# Fitting an antibody Fv to a polar site on GlmS

The site posed a problem of solvation. Acidic, hydroxyl and amide side chains lay among arginines, tyrosines and a few aliphatic groups, and a binder would have to compensate for the water it displaced from them. The target was glutamine--fructose-6-phosphate aminotransferase (GlmS) from Sulfurisphaera tokodaii, possibly a single domain of it.

Target sequence: VIEEIKNAERVIVIGAGTSYHAGLYFSIELNRLGINSLPVIASEYYNVRSKKGDLVFAISQSGETIDVLQGIRMMRNSGAKIISLTNVIESAIARESDYKIYMRAGPEIGVAATKTFTTQLASILFILSVLKKENLKKMEK

Starting Fv: VH: QLQLQESGPGLVKPSETLTLTCTVSGGSISSRSYYWVWIRQPPGKGLEWIGYISYSGRTYYNPSLKSRVTVSVDTSKNQFSLKLNSVAATDTALYYCARTFYGDLGSAFDIWGQGTLVTVSS VL: QSALTQPASVSGSPGQSITISCTGTSSDVGSYNLVSWYQQHPGKAPELMIYKVSNRPSGVSDRFSGSKSGNTASLTISGLQAEDEADYYCSSYTSDYTWVFGGGTKLTVL

A model of the two together, with the target as the first chain:
Amino acid sequence: VIEEIKNAERVIVIGAGTSYHAGLYFSIELNRLGINSLPVIASEYYNVRSKKGDLVFAISQSGETIDVLQGIRMMRNSGAKIISLTNVIESAIARESDYKIYMRAGPEIGVAATKTFTTQLASILFILSVLKKENLKKMEK
Amino acid sequence: QLQLQESGPGLVKPSETLTLTCTVSGGSISSRSYYWVWIRQPPGKGLEWIGYISYSGRTYYNPSLKSRVTVSVDTSKNQFSLKLNSVAATDTALYYCARTFYGDLGSAFDIWGQGTLVTVSS
Amino acid sequence: QSALTQPASVSGSPGQSITISCTGTSSDVGSYNLVSWYQQHPGKAPELMIYKVSNRPSGVSDRFSGSKSGNTASLTISGLQAEDEADYYCSSYTSDYTWVFGGGTKLTVL
Repeated sequence: VIEEIKNAERVIVIGAGTSYHAGLYFSIELNRLGINSLPVIASEYYNVRSKKGDLVFAISQSGETIDVLQGIRMMRNSGAKIISLTNVIESAIARESDYKIYMRAGPEIGVAATKTFTTQLASILFILSVLKKENLKKMEK
Repeated sequence: QLQLQESGPGLVKPSETLTLTCTVSGGSISSRSYYWVWIRQPPGKGLEWIGYISYSGRTYYNPSLKSRVTVSVDTSKNQFSLKLNSVAATDTALYYCARTFYGDLGSAFDIWGQGTLVTVSS
Repeated sequence: QSALTQPASVSGSPGQSITISCTGTSSDVGSYNLVSWYQQHPGKAPELMIYKVSNRPSGVSDRFSGSKSGNTASLTISGLQAEDEADYYCSSYTSDYTWVFGGGTKLTVL
């Protein structure tokens, strides 16, 4: 997954609602690391023209967010590779992704999806920390 | 409180076009969180999904009706509409408009109108 | 698209549990966790009871629960009450980007 992000011509980050906001943060930090990135609101996926060399990072806790699913299908048909960040093994979005990252959240206990957003951010921060560490390692030499 | 209200004729002659309008109140039809849906129920029978439209005009239709149906949105009036061409007696039904929510927590028809009965008769 | 298959009717006594099945195919119920259940009392619009297989919207009693195994989804109502007497419909997303409903189940409370 880290190598795919580093080697992508562009990282398209797609999500709906709070997942879009997590993706926006990720995209901003990727750009700060020199990785070309575009945040996309899932319901507006049709405004984005993807191509071979693009990597799509799809954020959906349930793995069943319809606009995300439709967006990744369109972008995959245009040659992009798909990484999913979801909490449900064998969800539709996970099954249709080339690479899968599963969030390790505890069960939702009748509370709004607060744990889901925090878990998405934690996963994103971990990925960013690995990417930042790789940058520092290269500079030391 | 978001509410949906169907309006239109109660009687339509065979081969004519049925036009129904759903008025959204207490919320915006332009919300990017929701899609807008038509569903019907023939008297004494079950529910049949007709189609939906997004805030931006993207549509999906039931394949069995696709050749005859058009759903549209008018954001200035906060309304969406159904046109069903070439109606027959089998199109007699209670017609509902509904909202489908989406995102990580939802994808279902969570708010429904009261329904409006349309009878196709000569 | 094939309609989802539900039993035409089920019945139970107050306080008992009942289960309503909804059988689809690998192209709908089997492929997506986007099954929902609706309760419809006579003369009224349907009301959402369960979405995404097992989630309850705010205000729906915890006596209602949902599950899925393979191509079959199930709605379970525990502690059956007289007001549970209604028609129940399942719905599922499909691989053709559409939605389908089951034929409906009439629940009678004896």

Every structure and binding verdict here came from computation, not experiment. H: and L: mark the antibody's heavy and light chains, each numbered sequentially, and target residues have no prefix. Each round was compared with the reference, the best design up to that point.

## Round 1: H:Y52H/H:L105S

The starting Fv had no reliable pose, so no contacts could be assigned to H:Y52 in CDR-H2 or H:L105 in CDR-H3. In terms of predicted binding, the pair was an improvement, and it became the reference.

Neither new residue held a steady contact, leaving the gain unexplained.

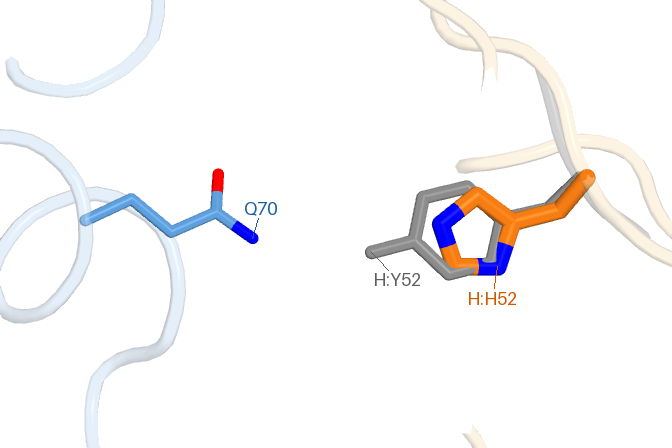
H:Y52H is shown with Q70, the old side chain in gray, the new in orange and the target in blue. These views use one predicted model apiece and draw its polar contacts as dashes; the text counts only contacts that most of the models share.

## Round 2: H:Y102W/H:S105L

In CDR-H3, H:Y102 hydrogen-bonded to D67 and packed against it, while H:S105 had no regular partner. The computed consequence of replacing both was weakened binding, and the reference stood.

The variant had no dependable pose. Tryptophan may have been too bulky beside D67, but the restored leucine could also have been responsible.

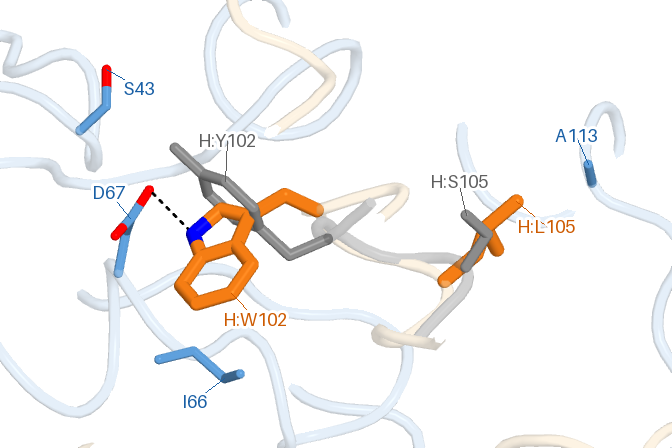
H:Y102W/H:S105L is shown with target S43, I66, D67 and A113.

## Round 3: H:S54Y/H:F101D

Neither H:S54 in CDR-H2 nor H:F101 in CDR-H3 consistently touched the target. By the model's reckoning, this variant was a stronger binder, and both substitutions were carried forward.

H:Y54 packed against S43 and E44 and hydrogen-bonded to both, whereas H:D101 found no steady partner. Backbone-mediated hydrogen bonds appeared from H:R32 and H:R58 to S43 and from H:Y102 to I66, while H:Y55, H:S56 and H:D104 lost contacts. Tyrosine probably spanned a gap that serine could not.

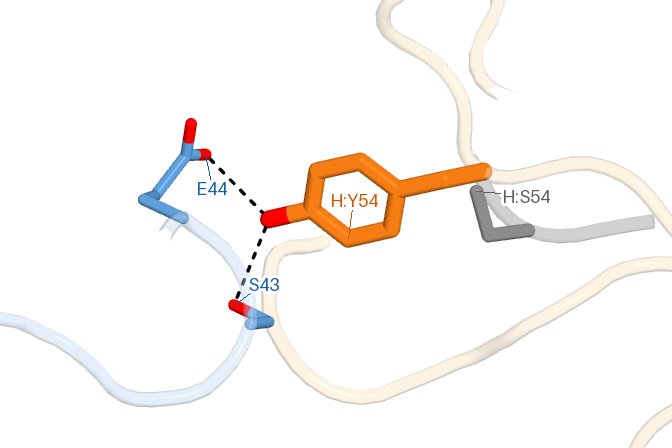
H:S54Y is shown with target S43 and E44.

## Round 4: L:T94A/L:S95G/L:D96S

Of these CDR-L3 residues, only L:S95 reached the target, grazing R73. Under the substitutions, predicted affinity hardly moved, and the reference was kept.

L:G95 still grazed R73, and L:S96 brushed Q70 and R73. Elsewhere, hydrogen bonds to Y46 appeared, one to Y45 vanished, and some packing shifted. The original side chains seemed to contribute little.

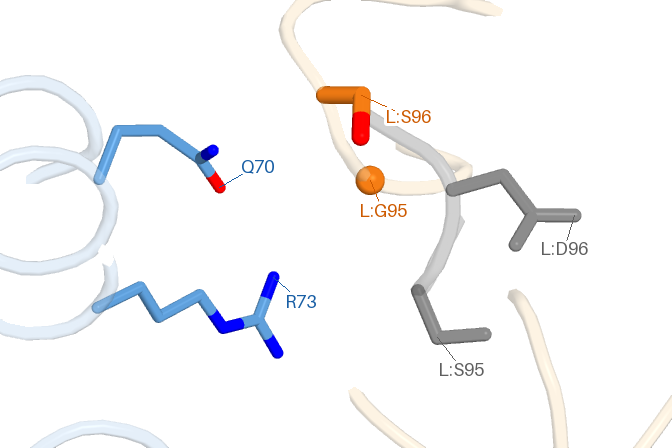
L:S95G/L:D96S is shown with target Q70 and R73.

## Round 5: L:S31D/L:D96S

The backbone of L:S31 in CDR-L1 hydrogen-bonded to R95, and L:D96 had no stable contact. Were the binder to take on this pair, the expected result would be a large loss of binding. It was discarded.

No reliable pose remained. Since L:D96S had been tolerated in round 4, suspicion fell on L:S31D. Aspartate might seem to suit a nearby arginine, but the existing bond used the backbone, and a new charge may have disturbed the loop.

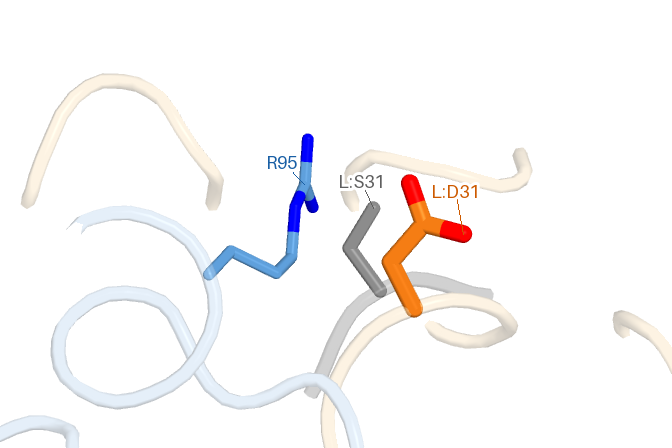
L:S31D is shown with target R95, the old binder overlaid on the new pose.

## Round 6: H:H52S/H:T100H

H:H52 and the CDR-H3 residue H:T100 both lacked lasting contacts. In terms of modelled binding, the pair was neither a gain nor a loss, and it was not adopted.

The replacements also lacked steady partners. L:Y97 traded R73 for I66 and D67, perhaps offsetting hydrogen bonds lost by H:Y60 and H:Y102.

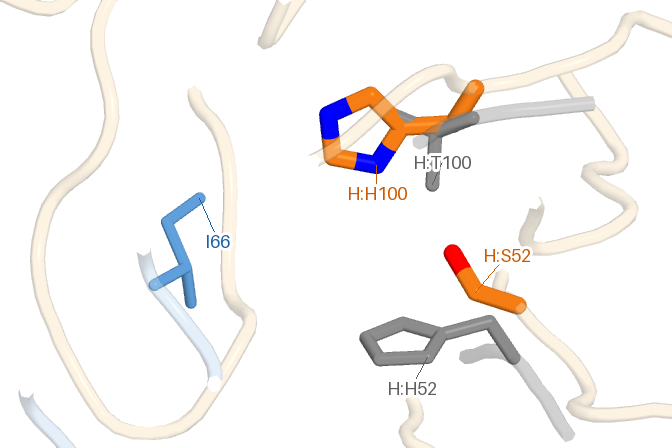
H:H52S/H:T100H is shown with target I66.

## Round 7: H:S33N

H:S33 in CDR-H1 had no persistent partner on the target. The predicted consequence of the substitution was preserved binding, and serine stayed.

Asparagine made no steady contact either, so its amide apparently added nothing.

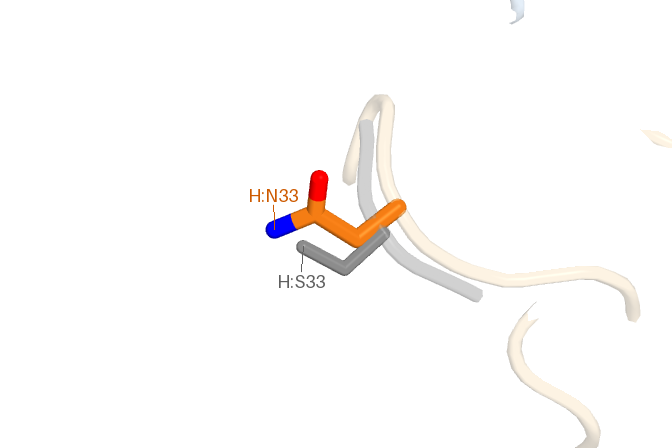
H:S33N is shown, with no target residue near enough to draw.

## Round 8: H:D101F

This reverted H:D101, which had no regular contact. By the model's reckoning, the variant was about as good a binder as the reference, which kept its aspartate.

Phenylalanine did not engage the target, and H:Y102 lost its backbone hydrogen bonds to I66 and D67 at no evident cost. The reversion pointed to H:S54Y as the source of the round 3 gain.

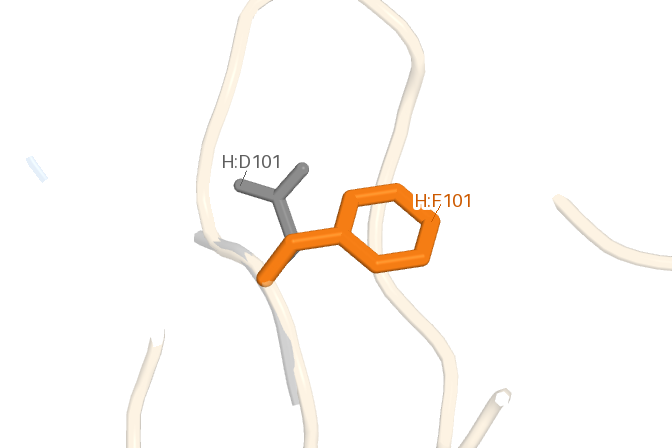
H:D101F is shown, with no target residue within drawing range.

## Round 9: H:H52N

H:H52 still had no firm contact with the target. Under H:H52N, predicted affinity moved slightly upward, and the variant became the reference.

Asparagine was equally unengaged, so the contacts did not explain this small gain.

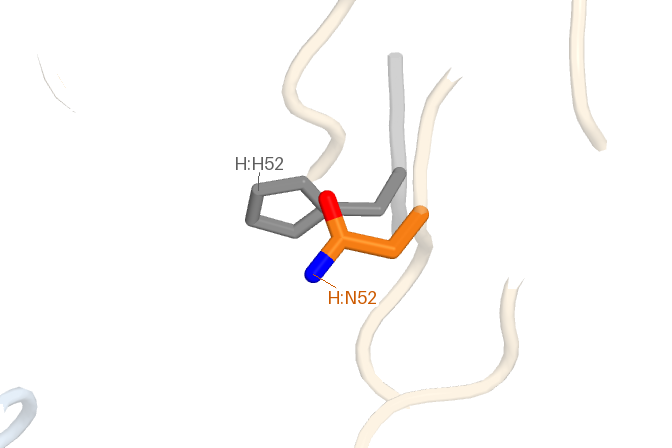
H:H52N is shown, with no target residue close enough to include.

## Round 10: H:N52H/L:N33K

H:N52 had no steady partner, while L:N33 in CDR-L1 lay against E64 and hydrogen-bonded to it through its own backbone. Were the binder to take on both substitutions, the computed result would be a severe loss of binding. Neither was kept.

The pose became uncertain. Histidine merely undid a slight gain, which implicated L:N33K. Although opposite in charge to E64, lysine was probably too long for the space that asparagine occupied.

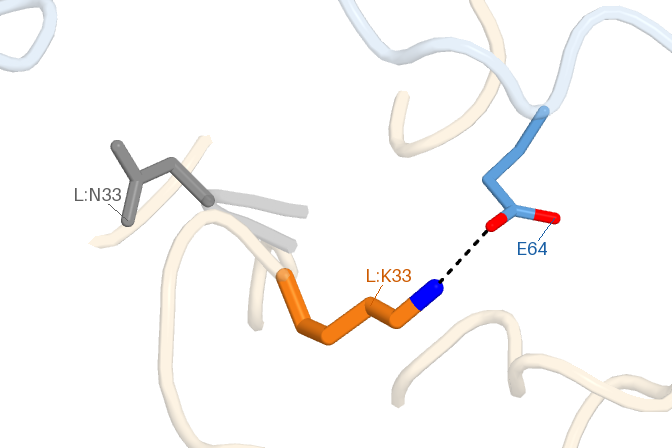
L:N33K is shown with target E64, the old binder overlaid on the new pose.

## Round 11: H:Y60N/H:D104E/L:T94A

H:Y60 in CDR-H2 hydrogen-bonded to Y45 and Q70, and H:D104 in CDR-H3 to S19 and T65. L:T94 had no consistent contact. In terms of predicted binding, the set was roughly level with the reference, which was retained.

H:N60 only grazed Q70, L:A94 stayed unengaged, and L:Y97 stopped packing against Q70. The longer H:E104 hydrogen-bonded to S60, S62, T65 and the Q61 backbone. Its new contacts may have balanced the losses.

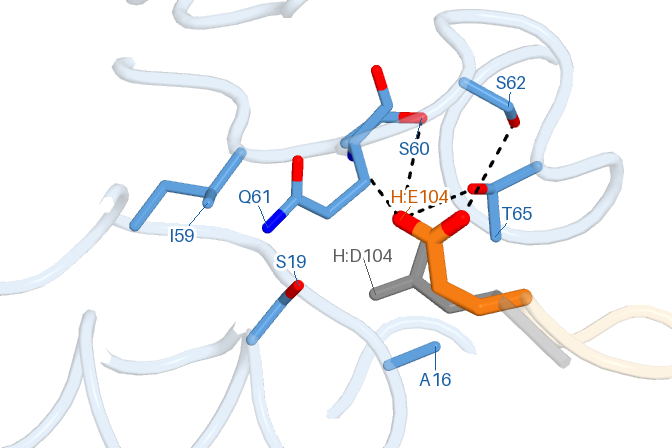
H:D104E is shown with target residues including S19, S60, Q61, S62 and T65.

## Round 12: H:R32Y/L:D96S

H:R32 in CDR-H1 rested against I41, formed a salt bridge with E44 and made a backbone hydrogen bond to S43. L:D96 had no fixed partner. The modelled consequence was strengthened binding, and both substitutions entered the reference.

H:Y32 packed against I41 and E44, while neighbouring H:S33 gained hydrogen bonds to D67 and, through its backbone, S43. L:S96 made no steady contact. The ring and the newly engaged serine plausibly outweighed the salt bridge, though neither substitution was tested alone.

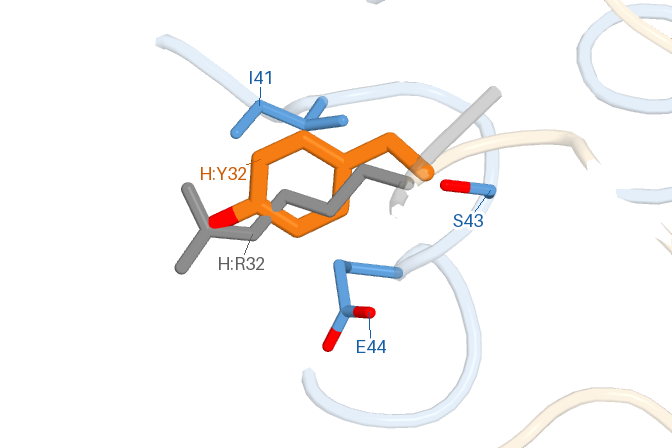
H:R32Y is shown with target I41, S43 and E44.

## Round 13: H:Y32L/H:Y102N/L:N33R

H:Y32 covered I41 and E44, H:Y102 met I66 and D67 through packing and backbone pairing, and L:N33 held E64. By the model's reckoning, the variant was a far weaker binder, and it was dropped.

It could not be placed reliably. Arginine may have repeated the difficulty with lysine in round 10, but losing either aromatic ring could also have mattered.

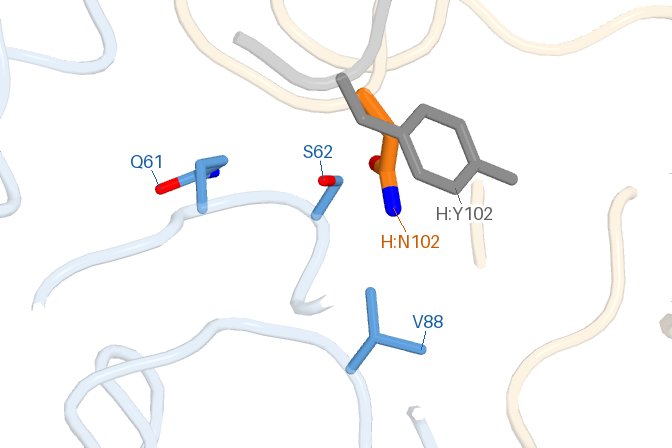
H:Y102N is shown with target Q61, S62 and V88, the old binder overlaid on the new pose.

## Round 14: H:S33H/L:S31L

H:S33 hydrogen-bonded to S43 and D67, and the L:S31 backbone to R95. Under this pair, predicted affinity moved downward, and the reference stood.

L:L31 kept the R95 bond, but H:H33 only brushed S43 and D67. L:L34 lost its packing against E64, and new contacts to S43 and Q70 apparently did not compensate. Loss of the H:S33 bonds was a plausible cause. Asparagine had been tolerated there, but before those bonds formed. A cost from the leucine could not be excluded.

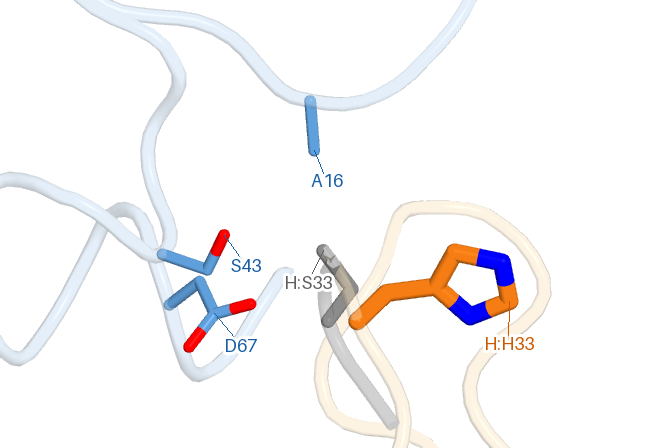
H:S33H is shown with target A16, S43 and D67.

## The final design and the target's preferences

The round 12 design was best overall, with a confident modelled interface and far better predicted binding than the start. It carried H:R32Y/H:Y52N/H:S54Y/H:F101D/H:L105S/L:D96S.

Final Fv: VH: QLQLQESGPGLVKPSETLTLTCTVSGGSISSYSYYWVWIRQPPGKGLEWIGNIYYSGRTYYNPSLKSRVTVSVDTSKNQFSLKLNSVAATDTALYYCARTDYGDSGSAFDIWGQGTLVTVSS VL: QSALTQPASVSGSPGQSITISCTGTSSDVGSYNLVSWYQQHPGKAPELMIYKVSNRPSGVSDRFSGSKSGNTASLTISGLQAEDEADYYCSSYTSSYTWVFGGGTKLTVL

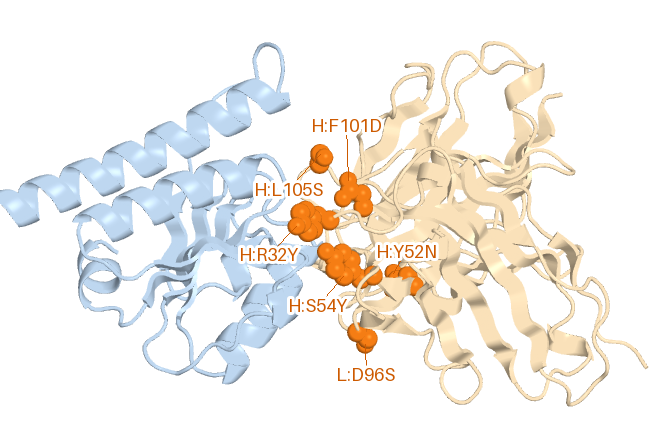
The final complex is shown with the target in pale blue, the binder in pale orange and side chains changed from the start as orange spheres.

The predictions favored tyrosine at H:54 and probably H:32, laying rings over I41, S43 and E44. Around I66 and D67, the interface rested on aromatic H:Y35, H:Y102, L:Y93 and L:W99, helped by small, polar H:S33. Either acid at H:104 could hydrogen-bond to T65, compact L:N33 suited E64, and L:Y32 covered L69 and A92.

They argued most clearly against a long cation at L:33. With less certainty, because the substitutions came in groups, they also disfavored replacing H:Y102, putting histidine at H:33, or exchanging L:S31 for aspartate or leucine. On this polar surface, they favored aromatic packing and well-fitted small polar groups over simply matching opposite charges.